# A minibinder against L-threonylcarbamoyladenylate synthase

The target was L-threonylcarbamoyladenylate synthase from Gammaproteobacteria, an enzyme that makes a precursor for tRNA modification. Its site combined hydrophobic side chains on β-strands with charged and polar residues around them.

Target sequence: MVFGNGLFMVFQNDLITISRIIESGGVVALPTEGVWGLSCHVDNLFAIQRLLDVKKRDLKKGLITLVIDFAHLKSWFARPVLDLAQNESGRPSTWVIPVNDDCPKILTGGGKSVAVRRVKMPYLVQLIRITGPLVSTSANRSGRTECISRWQVMNQLAGLVDHVAKGQTQGYRKPSTIRDMQTGTIIRD

Starting binder, 65 residues: MKIPKKFYKFIKDYGETEIALALDDFYLFLNGELTEEEIIKKMKEIGKDSEEAKKELKKILEEAK

Predicted complex (target, then binder):
Amino acid sequence: MVFGNGLFMVFQNDLITISRIIESGGVVALPTEGVWGLSCHVDNLFAIQRLLDVKKRDLKKGLITLVIDFAHLKSWFARPVLDLAQNESGRPSTWVIPVNDDCPKILTGGGKSVAVRRVKMPYLVQLIRITGPLVSTSANRSGRTECISRWQVMNQLAGLVDHVAKGQTQGYRKPSTIRDMQTGTIIRD
Amino acid sequence: MKIPKKFYKFIKDYGETEIALALDDFYLFLNGELTEEEIIKKMKEIGKDSEEAKKELKKILEEAK
């Protein structure tokens, strides 16, 4: 069953708008599988700094990178991605991956690893095909509750970001599973 | 040398990127690149700053030696 033409056009126009904002160095709020996230282009240091300012996040804490294919960040990785991560089904995990000096330090928080999630949500996949990898963090101001609805995002952030995407999360209501790429071990379920 | 299960449990409630930083520091400790005092200080900065957490971390570090 497909949605009607009006709903399809709303999502397509919103996706186009968001992609243009991201490519221009904007900061957007996006629904993800579990919670809402703040995102910007991974290569735009000014956008990343603005994202940190919006959240009042300590730049030493690092940021998550969203991809549709781990290969898009291959030049960053200090070792190959495990087959387990390549073949992961269901809700995507966030993987902690050792990196070389080509990975920007702002993403690692000055450490030696980066947190990466290969998203599967169709809206995010379509967006990232246009923009390339995105920076991500939870869509809340530091010290406040994570947002699971668009209303919560609008309440906390509407005047602080360039756009709040239309749509909703996939209903998981909790942060992703976190895994160690060096061992495959689940750190957090 | 391997990460003890107790350490994974200790950091599981940190934020996603804080977990990455904590793992980096623990691997550095295992490789002899951080002292016990240094990793304790770094974990305070990343995570919860409590005496209970510090005592638990010290036990984990001793077990890992």

The binder's second helix lay across the target's Ile64, Val96 and Ile178, with polar contacts to Arg57 and Lys61 at one end and Ser113 and Asp180 at the other. Its first helix reached target Ile187. All structures and outcomes here were computed rather than measured, so the predicted effects on binding may be mistaken. Each step mutated the best design so far, called the template, and was compared with it.

## The two helices and their connecting loop

Step 1 combined Y8Q and T17Q and ranked far lower. In the template, binder Tyr8 had hydrogen-bonded to target Asp180 and Thr183 and rested against Thr185 and Ile187. Binder Thr17 had hydrogen-bonded to target Arg57 and the backbone of Lys61. The variant had no reliable pose, and neither mutation could be singled out.

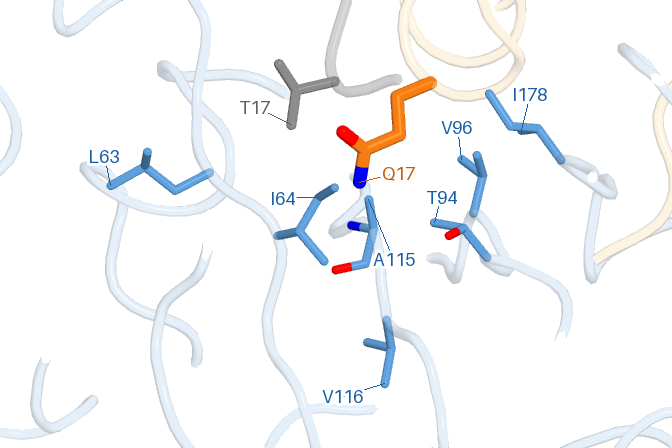
T17Q laid onto the template's pose near target Leu63, Ile64 and Val96, with the old side chain gray, the new one orange and target residues blue. Throughout, dashed lines are the polar contacts of just the one model drawn; the text follows the consensus of the predictions, so the two can differ.

With I3V and G15E, step 2 ranked higher and became the template. Binder position 3 made no lasting target contact either way, whereas Glu15 gave the loop a new salt bridge to target Arg57. The backbone of binder Tyr14 also gained a hydrogen bond to target Arg188, although a few other contacts lapsed. The new charge pair was the likelier cause, but the mutations were made together.

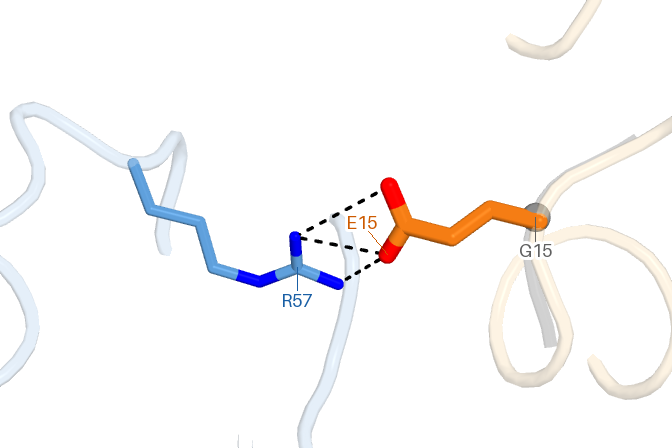
G15E beside target Arg57.

Step 3, L23P with Y27W, ranked far lower and could not be placed with confidence. Binder Leu23 had lain against target Val96 and Asp180, while Tyr27 had hydrogen-bonded to Asp180. Proline tends to break a helix and tryptophan lacks tyrosine's hydroxyl, so either could have contributed.

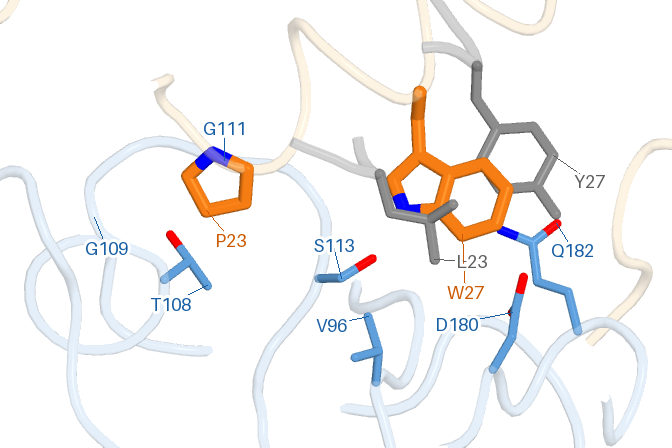
L23P and Y27W laid onto the template's pose near target Val96, Asp180 and Gln182.

## The acidic residues in and around the second helix

The pairing of E15G and E16P ranked lower in step 4. Binder Gly15 gave up the salt bridge to target Arg57. Pro16 still touched target Ile64 and Ile178 but lost glutamate's bonds to Thr94, Ser176 and Arg117. Binder Glu18 also parted from target Lys61, and the cost could not be divided between the mutations.

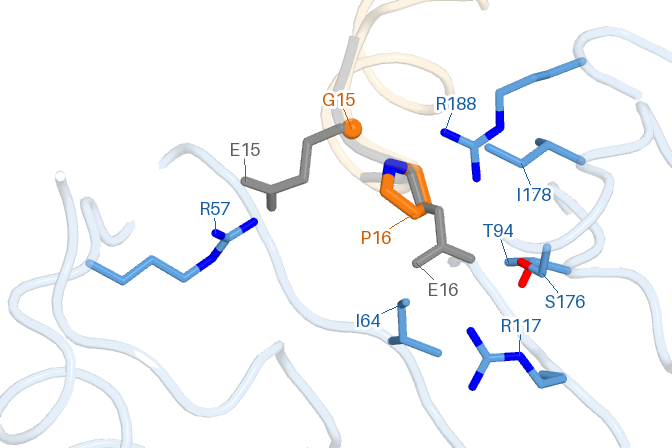
E15G and E16P among target Arg57, Ile64, Arg117 and Ile178.

Step 5 introduced D24E and E33S, and the design ranked far lower, with no dependable pose. Binder Asp24 had hydrogen-bonded to the backbone of target Lys112 and Ser113 and to the Ser113 side chain, while binder Glu33 had paired with Lys112. A longer acid may have fitted those close bonds poorly, though the missing charge at 33 could also have mattered.

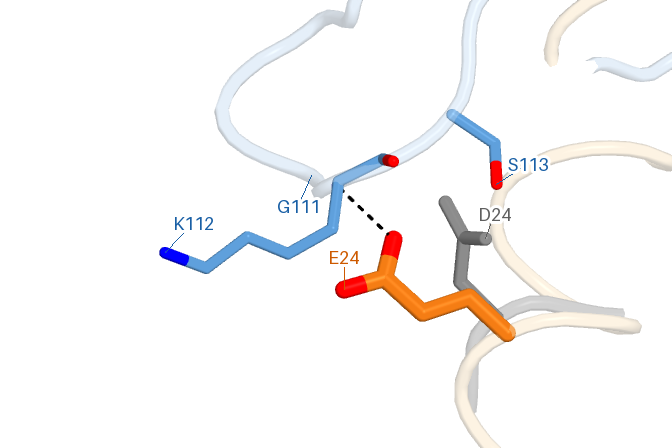
D24E next to target Gly111, Lys112 and Ser113.

E15Q ranked lower in step 6. Glutamine kept glutamate's size without its charge, and it no longer held target Arg57. Neighboring binder Glu16 also traded its salt bridge with target Arg117 for one with Arg188. The result suggested that the negative charge at 15 was useful.

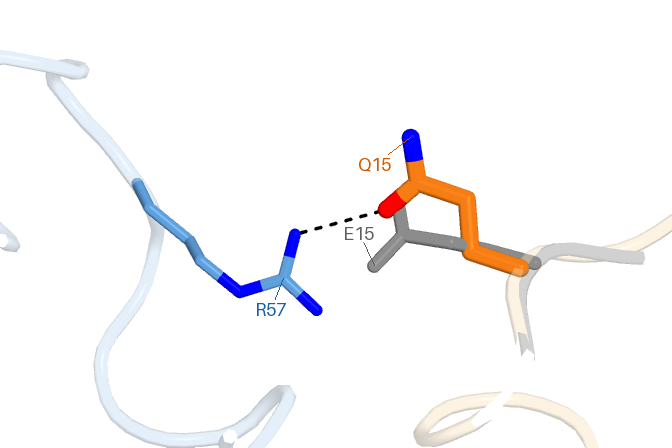
E15Q near target Arg57.

In step 7, E16A ranked higher and was carried forward. Binder Ala16 still touched target Thr94 and Ile178 but gave up contact with Ile64, the hydrogen bonds to Thr94 and Ser176, and the salt bridge to Arg117. Those losses did not explain a gain. Possibly the bonds had not repaid the cost of stripping water from a carboxylate, and alanine also suits a helix well.

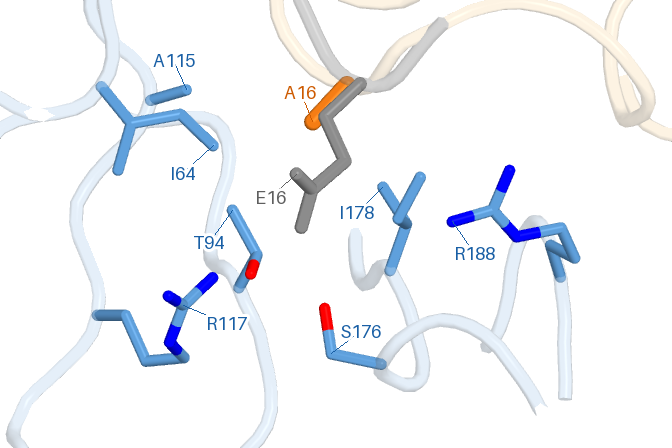
E16A among target Thr94, Arg117, Ser176 and Ile178.

## The face against target Val96 and Asp180

A20F, in step 8, ranked far lower. Binder Ala20 had touched only target Val96, whereas phenylalanine also reached Gly62, Thr108 and Ala115. The added contact did not account for the drop, but a broad, rigid ring may have been hard to seat in that space.

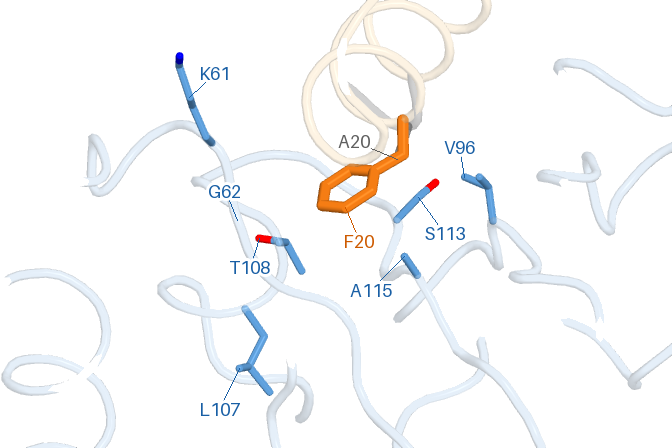
A20F surrounded by target Gly62, Val96, Thr108 and Ala115.

Step 9 made the mutation Y8W and ranked far lower. Binder Trp8 kept the packing against target Thr185 and Ile187 but lost the hydrogen bond to Asp180. Aromatic surface alone seemed insufficient here, pointing to a role for tyrosine's hydroxyl.

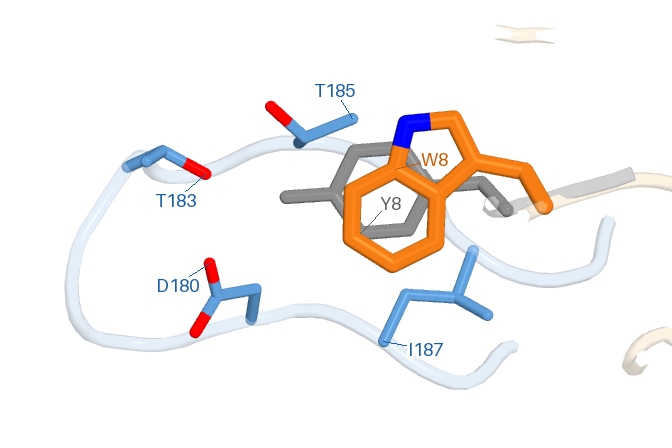
Y8W beside target Asp180, Thr185 and Ile187.

The design carrying L23R ranked far lower in step 10. In place of leucine's nonpolar contacts, binder Arg23 formed a salt bridge to target Asp180 and a hydrogen bond to Ser113. Meanwhile binder Tyr8 lost its bond to Asp180, and binder Ile19 left target Ile187. The long, charged side chain may have competed with Tyr8 and unsettled a largely hydrophobic patch.

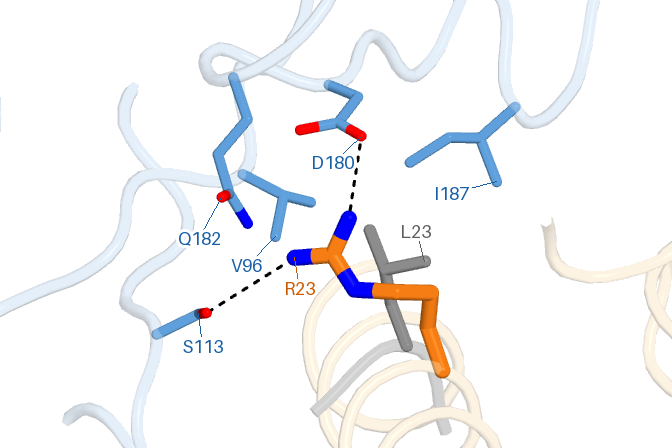
L23R among target Val96, Ser113 and Asp180.

Y27R left the ranking about level in step 11, and the template stayed. Binder Arg27 replaced tyrosine's hydrogen bond to target Asp180 with a salt bridge and still leaned on Gln182, while a few packing contacts elsewhere disappeared. Approaching Asp180 from this position, arginine appeared to be an adequate substitute.

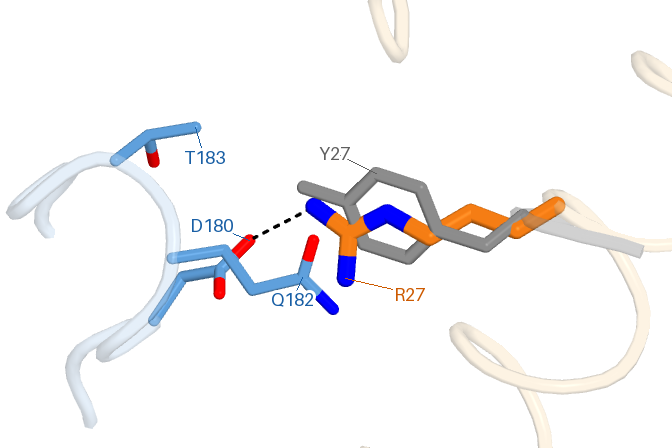
Y27R near target Asp180 and Gln182.

Step 12 joined E18K to L23Y, ranked far lower and yielded no trustworthy pose. Binder Glu18 had formed a salt bridge with target Lys61, which a lysine would be expected to repel. Tyrosine at 23 may also have crowded target Val96 and Asp180. The two effects were not separated.

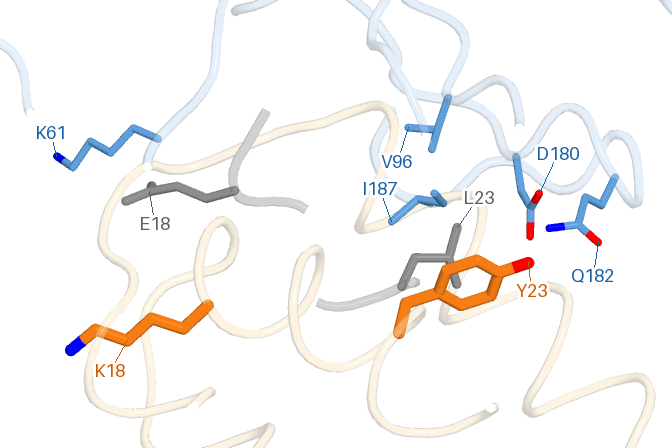
E18K and L23Y laid onto the template's pose near target Lys61, Val96 and Asp180.

Together, Y8F and L23I ranked far lower in step 13. Binder Phe8 stayed against target Thr185 and Ile187 but had no hydroxyl for Asp180. Binder Ile23 touched target Ile187 instead of Val96 and Asp180, and binder Tyr27 lost its own bond to Asp180. The pattern echoed Y8W, although isoleucine may have shared the responsibility.

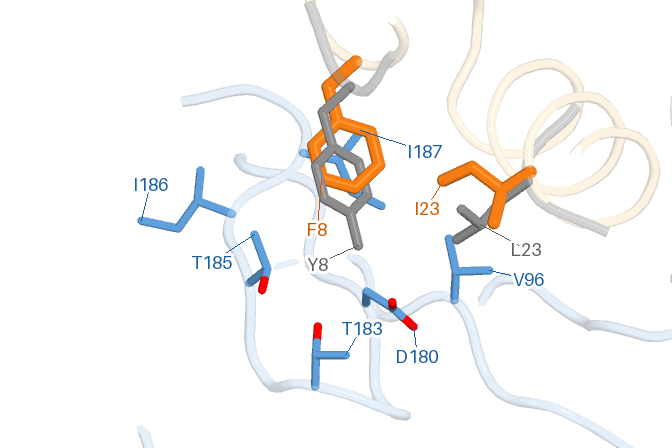
Y8F and L23I among target Val96, Asp180, Thr185 and Ile187.

## The edge beside target Arg57

Step 14 reversed a charge with E15K and ranked far lower. Binder Lys15 abandoned target Arg57 and paired with target Glu146 instead. That salt bridge was evidently no replacement, perhaps because a positive charge sat poorly near the target's Arg57 and Lys61.

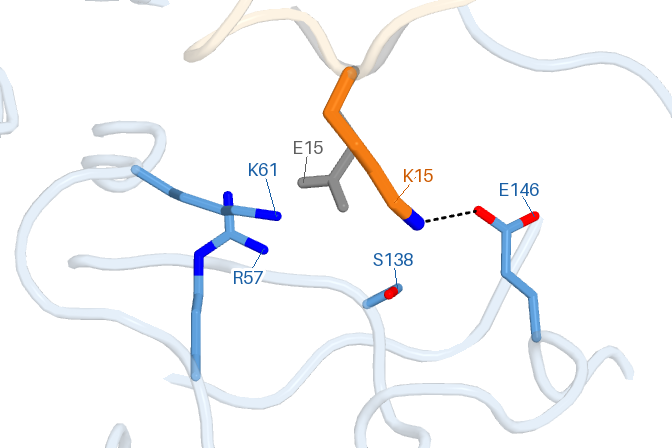
E15K with target Arg57, Lys61 and Glu146.

E15Q returned in step 15, now on the template containing Ala16, and ranked far lower. The mutation again removed the charge that had paired with target Arg57, and this time no convincing pose emerged. With binder Glu16 gone, the loop may have depended more heavily on Glu15.

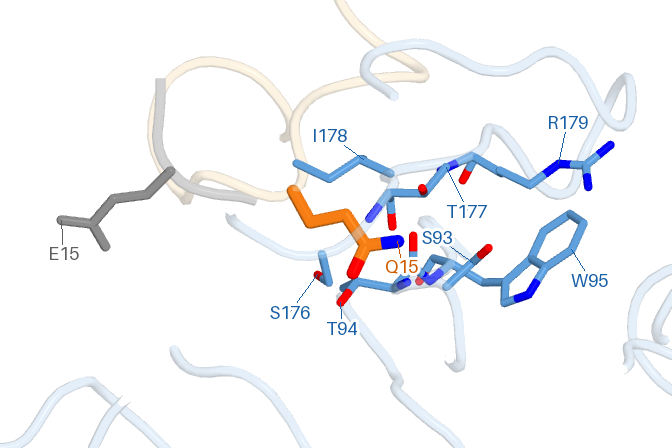
E15Q laid onto the template's pose, with target Thr94, Ser176 and Ile178 drawn.

In step 16, T17Y ranked lower. Binder Tyr17 lay against target Arg57, Lys61 and Gly62, but threonine's hydrogen bonds to Arg57 and the Lys61 backbone were gone, as was its packing with Leu63 and Ile64. Binder Glu18 also lost its salt bridge to Lys61. A hydroxyl close to the helix probably suited this spot better than one at the tip of a ring.

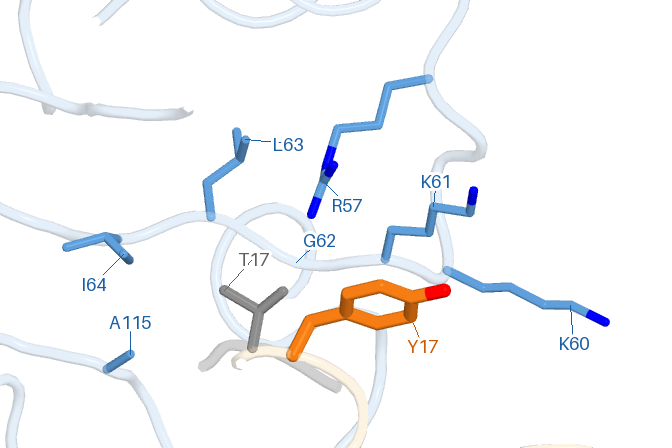
T17Y among target Arg57, Lys61, Gly62 and Leu63.

## The surface around target Val96

Step 17, A20M, ranked higher and became the template. Binder Met20 kept alanine's contact with target Val96 and extended to Thr108, Ser113, Val114 and Ala115. Phenylalanine had also added contacts here and fared much worse, so shape seemed to matter: a slender, flexible chain could probably follow a recess that a ring could not.

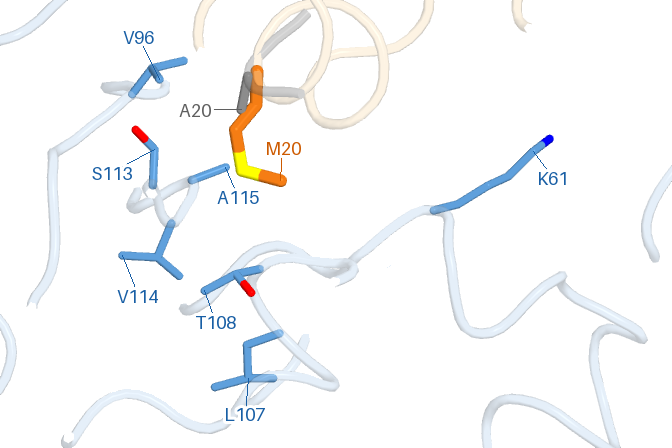
A20M among target Val96, Thr108, Ser113, Val114 and Ala115.

With L23V, step 18 ranked about the same, and leucine was retained. Binder Val23 touched target Ile187 rather than Val96 and Asp180, while binder Tyr8 and Ile11 lost some packing. Leucine's particular contacts therefore looked dispensable, at least with Met20 present. This also cautioned against blaming isoleucine's similar shift for the result of step 13.

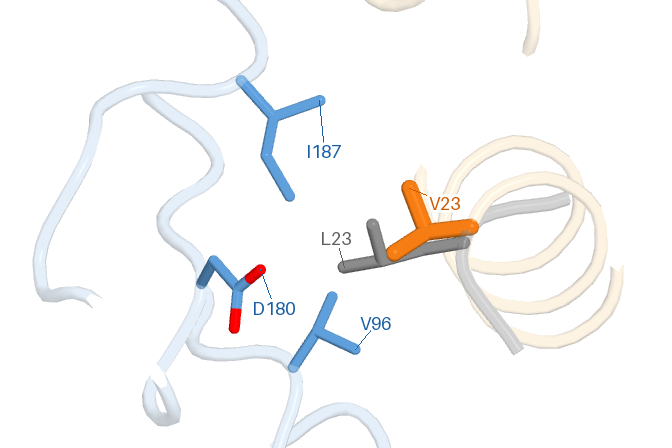
L23V beside target Val96, Asp180 and Ile187.

## The assembled interface

The best design came from step 17 and carried I3V, G15E, E16A and A20M. It ranked far higher than the starting binder, and its interface was predicted with confidence.

Final binder: MKVPKKFYKFIKDYEATEIMLALDDFYLFLNGELTEEEIIKKMKEIGKDSEEAKKELKKILEEAK

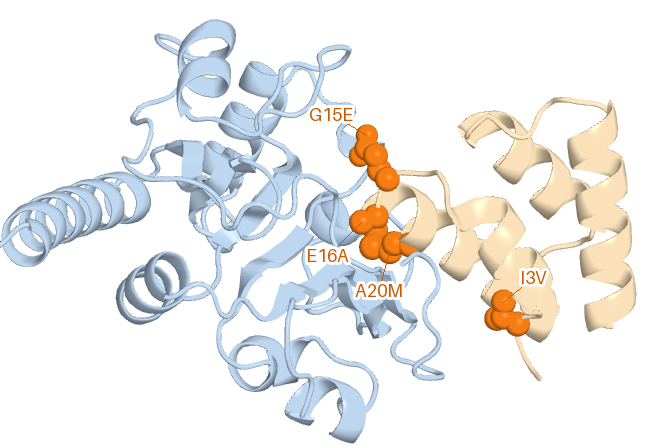
The final complex, with the target pale blue, the binder pale orange and side chains that differ from the start shown as orange spheres.

At the target's Arg57 and Lys61, the predictions favored an acidic binder residue at 15 and a small hydrogen-bonding threonine at 17. Binder Glu18 also paired with Lys61, though it was never changed alone. In the center, they favored alanine over glutamate at 16 and flexible methionine at 20, reaching from target Val96 to Ala115. Binder Ile11, Ile19 and Leu21 added packing but went untested.

Around target Asp180, the predictions favored tyrosine at binder position 8, a modest aliphatic residue such as leucine or valine at 23, and either tyrosine or arginine at 27. Binder Asp24 bonded to the target's Lys112–Ser113 segment and seemed worth keeping, although its only replacement came with another mutation.

The changes to avoid, by these predictions, were removing or reversing the charge at 15, placing a ring at 17 or 20, putting arginine at 23, and giving up the hydroxyl at 8. Extra contacts or a new salt bridge did not by themselves raise the ranking, which appeared to depend on how well each side chain's shape and charge suited its surroundings.